User: The target is a CHAD domain containing protein from Ferrimonas balearica.

Target sequence: METVATGIRERAATQYDTALQHLTGVDVDGSPEALHQYRVHLRKARSLLTLYRDALADTPAALLAQLLGEQARAANLARDLDVFWPSLDPGALKDEVGRLRQRTYRIFHAEAEQQQRDRELALWLLKLSWPCDGRVLAPETERVRQHLKSRIEHQCQRLLNRSSTPQWHRLRILIKRWRYLETLCGEPSQLALLKEGQTLLGDFNDLCSQRILLKPLQAGKGKAARQARQYRAELKAAQMTQKNALDDWIQHLLMKNSADAPIR

Starting minibinder: MDFRELIESFDKIADKYESLANRFIADPGDGESLEEKLERYKRELIRHLLKIRSNAGPGQQEKVRELIMLFVAASFLMEEVVKERSR

In silico complex, binder last:
């Protein structure tokens, strides 16, 4: 119970420094591994701030969380295209997605230059003392765990009754936060089940994101547009198959949590 | 409250915060220690900065950065004040 409750600022600083090291490795034309690692470490830093948001309210961490969120969002499309573009067969659609990927990296680099001052401010906010420094946040950690568990169970029951893509996205975020919390606490009681869920939710999210990416490409009359329309139909069929696996996973999660937790 | 009004409110609190940090003067008012007063003003300044940032348009982003930097600078001074009193 004490592994993560101290040193939140130091942990966030370590993750952010690592993210910035990877940022320097992102070439003009794109560097999928460097961008991936930049995004991973940036999101880990932000997840610490989000998990403990109530304990960090009205502290420098609140400003930091906003700055890191904007930096993470700037990398999202380039990362999505780094995943999507290699999965496409050679042809007109792949060429068009490749051009989109090139434009997206140019936009990413322009945004990263504009964010120079924001990165400096983030580093300064991390150098200030925070009220949580040296404190053991064990009661806060337990409240966060119970809150996440409750929200996840509620979201799962909602999805079994009636689902939508935004509701699946909300569940994915909650599962990533819960898995990160359990990793930080050193008590991986359901880690295998959570890893499975994160993979299934991630695959579903990728299918949804790829359909969204293709939507503006399908509108024309050329070969790329025809391929985009065809692939969007294939992705929709894959979504239905993935949803069946997700429904099964949700039922396993709800059954296991009911066996482990008090009634409520 | 518009962006200009938020900045004016921020400036008033920031003046009080910087005055306490610069002078090493305890204010014995209602029994609050210097550290408690500085933390209270720090929290209020952060609340204002969060509101100012959320209300800022693209042409106002540099002003927001200036205010955050002023907060950071004042906060480092406050940390030195607290450190000196702990000796």
């Amino acid at each position: 119970m004490e592994t993560v409750a101290t040193g939140i600022r130091e942990r966030a600083a370590t993750q952010y420094d690592t993210a910035l090291q990877h940022l320097t490795g992102v070439d003009v034309d794109g560097s999928p591994e460097a961008l991936h690692q930049y995004r991973v470490h940036l999101r880990k830093a932000r997840s610490l701030l989000t998990l403990y948001r109530d304990a960090l309210a009205d502290t420098p961490a609140a400003l930091l969380a906003q700055l890191l969120g904007e930096q993470a969002r700037a990398a999202n499309l380039a990362r999505d295209l780094d995943v999507f573009w290699p999965s496409l067969d050679p042809g007109a659609l792949k060429d068009e997605v490749g051009r989109l990927r090139q434009r997206t990296y140019r936009i990413f680099h322009a945004e990263a230059e504009q964010q120079q001052r924001d990165r400096e401010l983030a580093l300064w906010l991390l150098k200030l003392s925070w009220p949580c420094d040296g404190r053991v946040l064990a009661p806060e950690t337990e409240r966060v765990r119970q809150h996440l568990k409750s929200r996840i169970e509620h979201q799962c029951q909602r999805l079994l009754n009636r689902s939508s893509t935004p509701q699946w996205h909300r569940l994915r975020i909650l599962i990533k936060r819960w898995r990160y919390l359990e990793t930080l606490c050193g008590e991986p009681s359901q880690l295998a089940l959570l890893k499975e869920g994160q993979t299934l939710l991630g695959d579903f999210n990728d299918l949804c994101s790829q359909r969204i990416l293709l939507k503006p490409l399908q509108a024309g009359k050329g070969k790329a547009a025809r391929q985009a329309r065809q692939y969007r139909a294939e992705l929709k069929a894959a979504q239905m198959t993935q949803k069946n696996a997700l429904d099964d996973w949700i039922q396993h999660l709800l059954m296991k949590n009911s066996a482990d937790a008090p009634i409520r | 409250m518009d962006f200009r009004e938020l900045i004016e409110s921020f400036d008033k609190i920031a003046d009080k915060y910087e005055s306490l940090a610069n002078r090493f003067i305890a204010d014995p008012g209602d029994g609050e220690s210097l550290e408690e007063k500085l933390e209270r003003y720090k929290r209020e300044l952060i609340r204002h900065l969060l509101k100012i940032r959320s209300n800022a348009g693209p042409g106002q982003q540099e002003k927001v950065r200036e205010l955050i930097m002023l907060f950071v600078a004042a906060s480092f001074l406050m940390e030195e004040v607290v450190k000196e009193r702990s000796r």

Model: All structures and effects discussed here come from a prediction model, so real binding may differ.

User: What do M69Q and V72I do in the first round?

Model: Predicted affinity increases, and the pair becomes the running best. Both sit on the binder's third helix. Q69 rests against target L121, as methionine did. V72 touched only target W124, whereas the longer I72 also reaches L121 and L125. Fuller coverage of that hydrophobic patch probably helps, though the two effects cannot be separated.

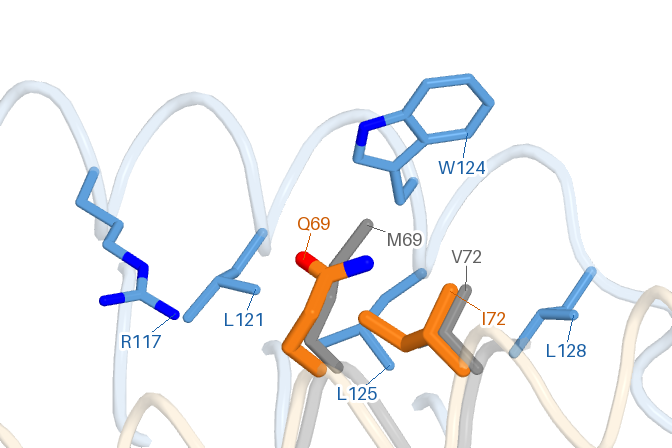
V72I and M69Q near target L121, W124 and L125, with old side chains gray, new ones orange and target residues blue. Each close-up shows one of several predicted models, with close polar atoms joined by dashes; the discussion ignores those that don't recur across predictions.

User: What about Q69R with E79D?

Model: This ranks lower and is dropped. R69 still touches target L121. Further along the third helix, D79 keeps glutamate's hydrogen bond to the backbone of target S129 and adds another to that residue. However, binder I46, L50 and R65 lose contact with target L63, Q66 and R117 respectively, which may outweigh the gains.

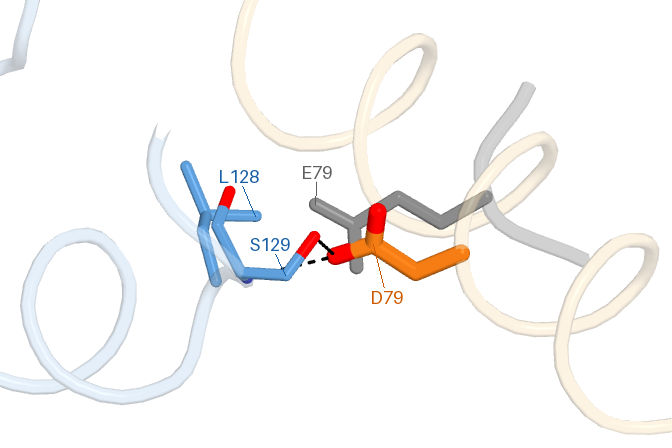
E79D beside target L128 and S129.

User: How do E8A and R53M fare?

Model: They are predicted to destabilize the complex greatly. Position 8, on the first helix, has no lasting target contact either way. On the second helix, M53 still touches target Q66 but cannot form arginine's salt bridge with target E70. The binder shifts and sheds other contacts, plausibly because that charge pair is gone.

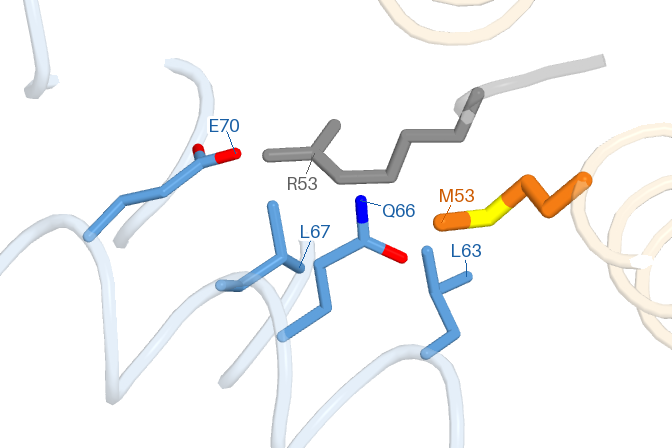
R53M near target Q66 and E70.

User: And L50Y together with E79R?

Model: Expected affinity falls sharply, and the model cannot place the binder reliably. In the running best, L50 on the second helix nestles against target A62, L63 and Q66, while E79 bonds to the target's S129 backbone. Tyrosine may be too bulky, or the charge reversal may be at fault.

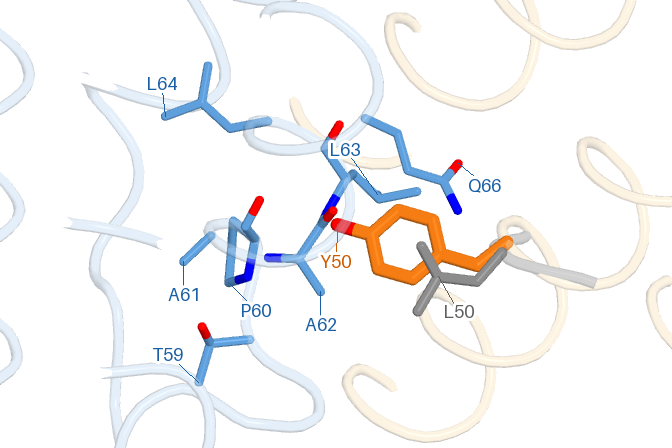
L50Y, overlaid on the earlier pose, near target A62, L63 and Q66.

User: Suppose the substitutions are E39D and F76L.

Model: They are predicted to be harmless but no improvement, so the running best stands. On the second helix, the shorter D39 only grazes target P131, which glutamate leaned against. On the third, L76 keeps phenylalanine's contacts with target W124 and L128 but loses K127. A smaller hydrophobic side chain seems sufficient here.

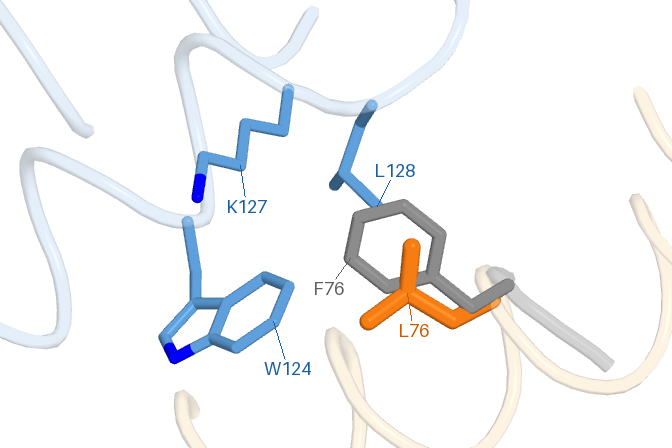
F76L beside target W124, K127 and L128.

User: What happens with R53N and E79L?

Model: Predicted affinity decreases. N53 hydrogen-bonds to target Q66 and touches L63, but the salt bridge to target E70 is gone. L79 cannot accept the hydrogen bond from target S129 and leaves the interface. Binder K42 and R65 pick up those two partners, apparently without making up the loss.

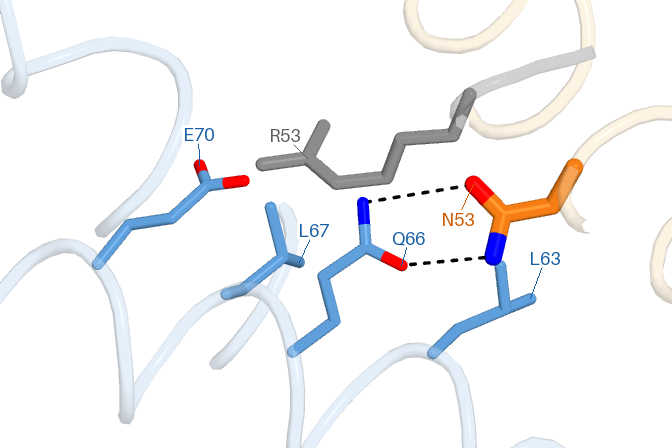
R53N among target L63, Q66 and E70.

User: How about R53L with I68L?

Model: That pair ranks far lower, with no trustworthy binding arrangement. Leucine at 53 cannot pair with target E70. Position 68, where isoleucine on the third helix met target L121, stays hydrophobic, so the lost charge is the likelier cause.

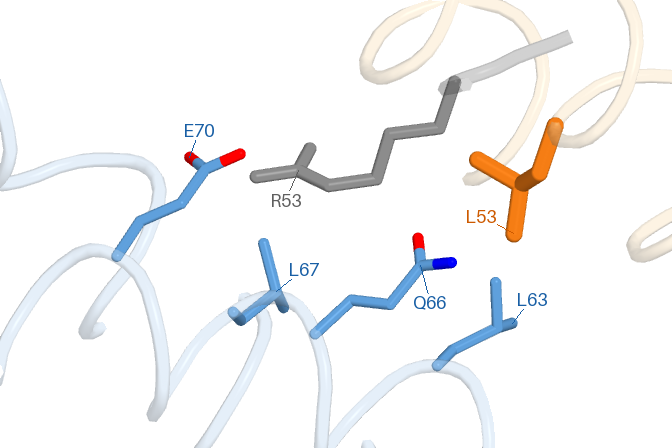
R53L, superimposed on the earlier pose, near target Q66 and E70.

User: What comes of R43K and Q69E?

Model: Predicted affinity is essentially unchanged, and neither is kept. K43, on the second helix, lies against target D58 as arginine did. E69 still touches target L121 and adds a salt bridge with R117, yet the pair gains nothing overall, perhaps because exposed charges already interact well with water.

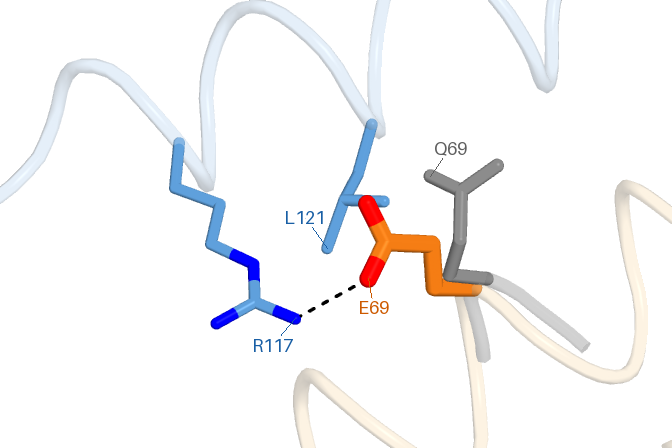
Q69E beside target R117 and L121.

User: And R53E with F76I?

Model: These are expected to reduce affinity severely, and the binder's placement becomes uncertain. Glutamate at 53 would face target E70 with a like charge, probably turning attraction into repulsion. Swapping the ring at 76 for a branched chain could also disturb the fit against target W124, K127 and L128.

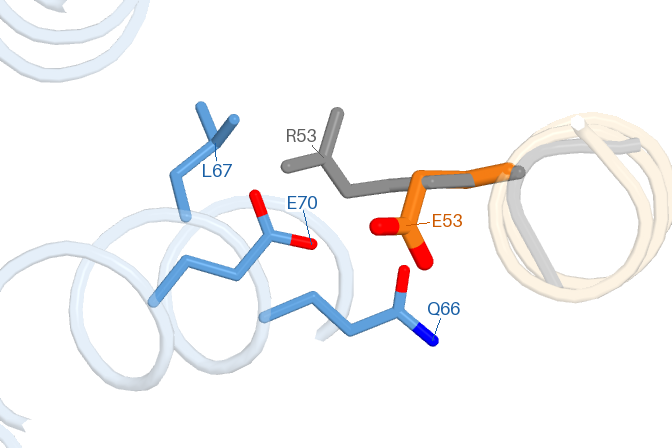
R53E, overlaid on the earlier pose, near target Q66 and E70.

User: What is the effect of I46K and R65N?

Model: The prediction is that they are very harmful, leaving no dependable model of the complex. I46, on the second helix, covered target D58, T59, P60 and L63, and lysine would bring charge into that partly nonpolar site. R65, on the third, lay along target R117 and L121 and formed a salt bridge with D118, which short, neutral asparagine cannot do. Either could be responsible.

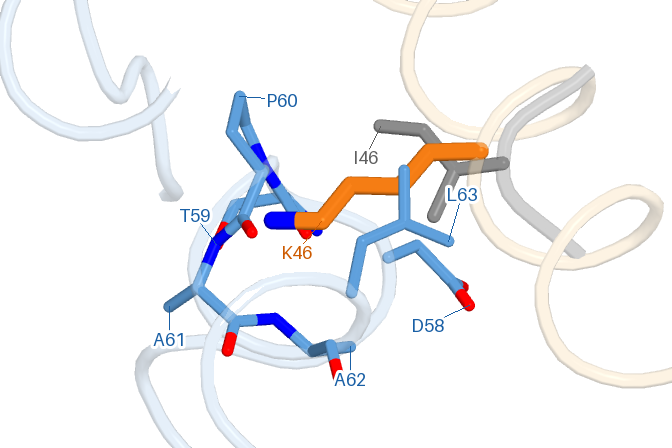
I46K, placed on the earlier pose, near target D58, T59, P60 and L63.

User: What if R53L is paired with E62D?

Model: Predicted affinity drops steeply, again without a reliable placement. Shortening E62 on the third helix may strain its salt bridge with target R117. But R53L has now ranked far lower with two different partners, which suggests that losing the bridge to target E70 matters.

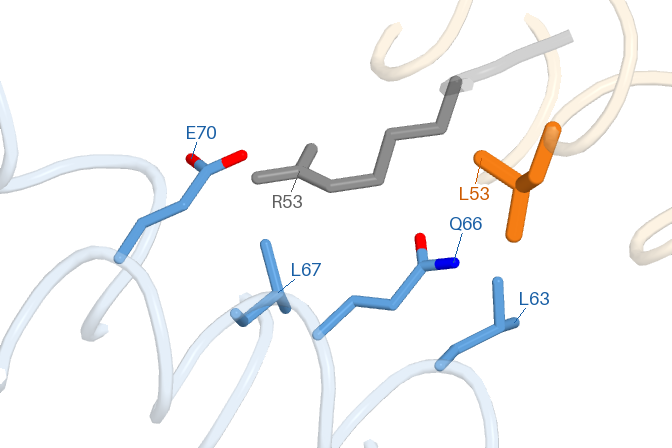
R53L, set onto the earlier pose, beside target Q66 and E70.

User: How do S75Y and E79I compare with the running best?

Model: They rank much lower. Y75, on the third helix, touches target L128 just as serine did, while I79 gives up the hydrogen bond to target S129. On the second helix, I46, R47 and L50 each lose a contact, so the added bulk or the missing bond may unsettle the wider interface.

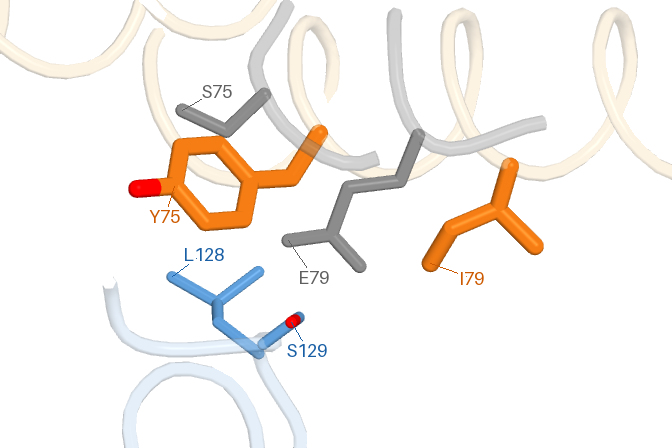
S75Y and E79I beside target L128 and S129.

User: What about P28E and I68L?

Model: Together they are predicted to stabilize the complex, and they join the running best. Position 28 lies in a binder loop, with no persistent target contact before or after. L68 meets target L121, as isoleucine did. The differences appear elsewhere: binder R53 gains a second salt bridge, with target D118, and binder L50 makes a backbone hydrogen bond to target Q66, while binder I46 loses target P60. The helices may seat better, but neither substitution can be credited alone.

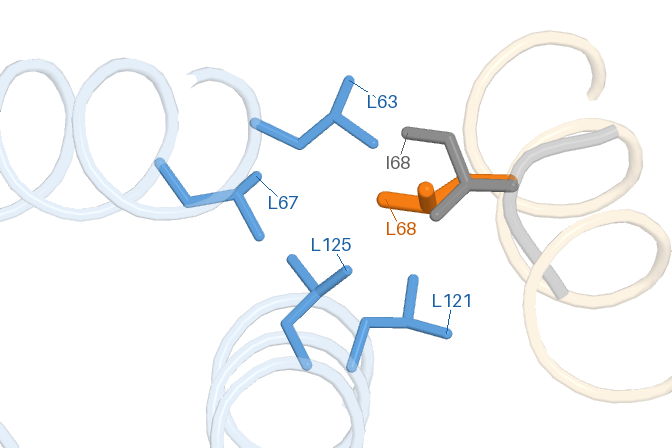
I68L among target L63, L67, L121 and L125.

User: And R47Y with F76W?

Model: A large decrease in affinity is predicted, and the binder finds no convincing position. Tyrosine cannot replace the salt bridge from R47, on the second helix, to target D58. Tryptophan may also be too large for phenylalanine's place against target W124, K127 and L128.

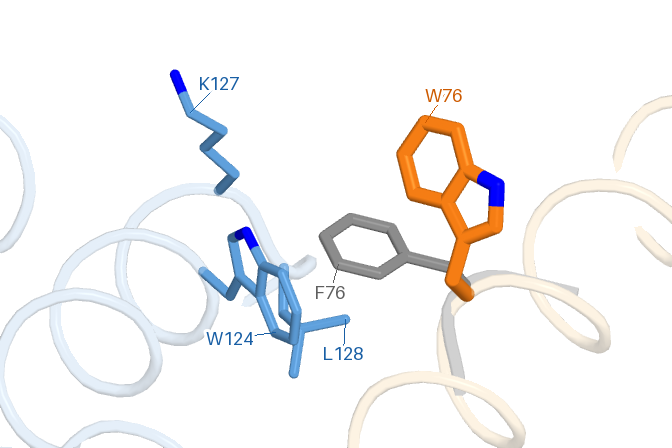
F76W, overlaid on the earlier pose, near target W124, K127 and L128.

User: What do R47E and L68F do?

Model: They are expected to reduce affinity greatly, and the modelled arrangement is unreliable. E47 would put a negative charge beside target D58, its former salt bridge partner. F68 may crowd the spot where leucine met target L121. Both explanations remain possible.

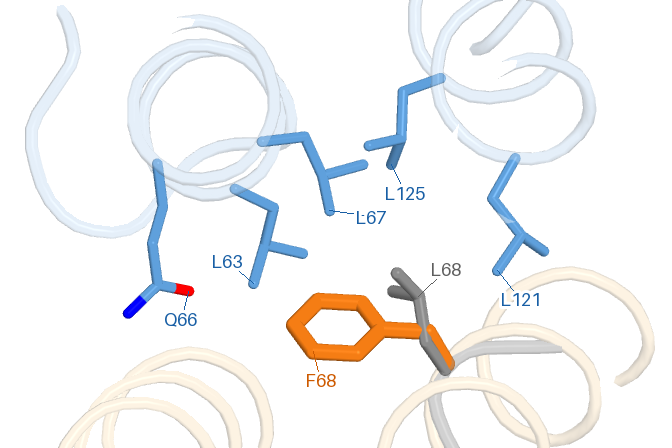
L68F, superimposed on the earlier pose, among target L63, L67, L121 and L125.

User: How does F76L fare with E79K?

Model: The variant ranks far lower. The binder docks differently: position 76 leaves target W124, K127 and L128 for A62, and position 79 abandons target S129 and only brushes Q66. F76L was tolerated in an earlier design, so the charge reversal at 79 is the stronger suspect.

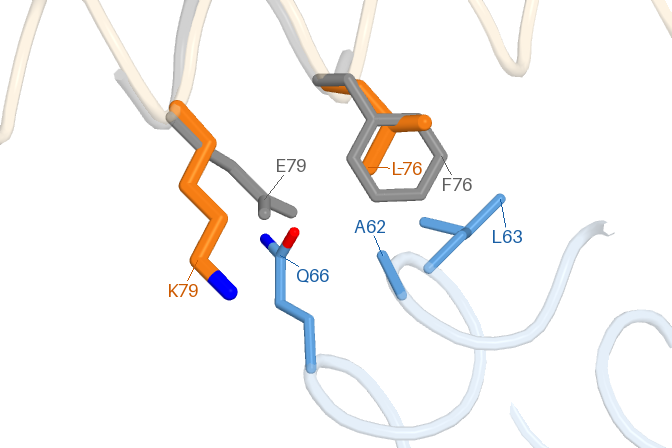
F76L and E79K near target A62, L63 and Q66, with the old binder overlaid on the new pose.

User: Which design is best overall, and what does this target want?

Model: The best carries P28E, I68L, M69Q and V72I. It ranks far higher than the start, with a confidently predicted interface.

Final sequence: MDFRELIESFDKIADKYESLANRFIADEGDGESLEEKLERYKRELIRHLLKIRSNAGPGQQEKVRELLQLFIAASFLMEEVVKERSR

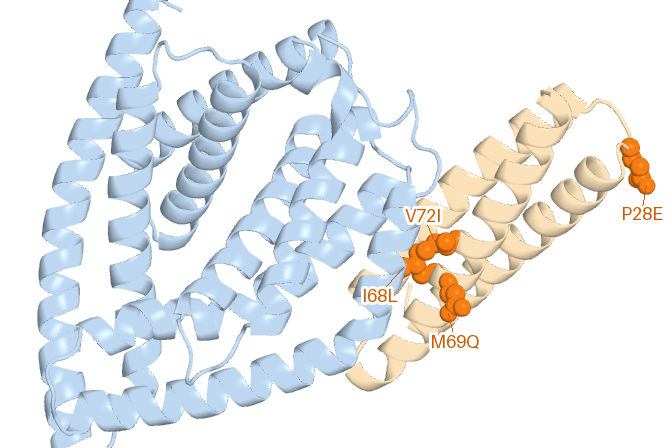
The final complex, with the target pale blue, the binder pale orange and the substituted side chains as orange spheres.

The predictions favor two binder helices with a hydrophobic center and polar anchors around it, though substitutions came in pairs, so individual preferences are inferred. Binder I46, L49 and L50 cover target L63. Binder L68, I72 and F76 line the patch formed by target L121, W124, L125 and L128. Medium-sized aliphatic side chains suit most of these positions, with phenylalanine or leucine at 76 and glutamine or glutamate tolerated at 69.

Around that center, the predictions favor arginines at binder positions 47, 53 and 65, facing target D58, E70 and D118, and glutamate at 79 for the backbone of target S129. Every variant replacing one of these ranked lower, with the most repeated evidence at 53 and 79. Avoid removing or reversing those charges, and be wary of lysine at 46 or larger aromatic side chains at 50, 68, 75 and 76.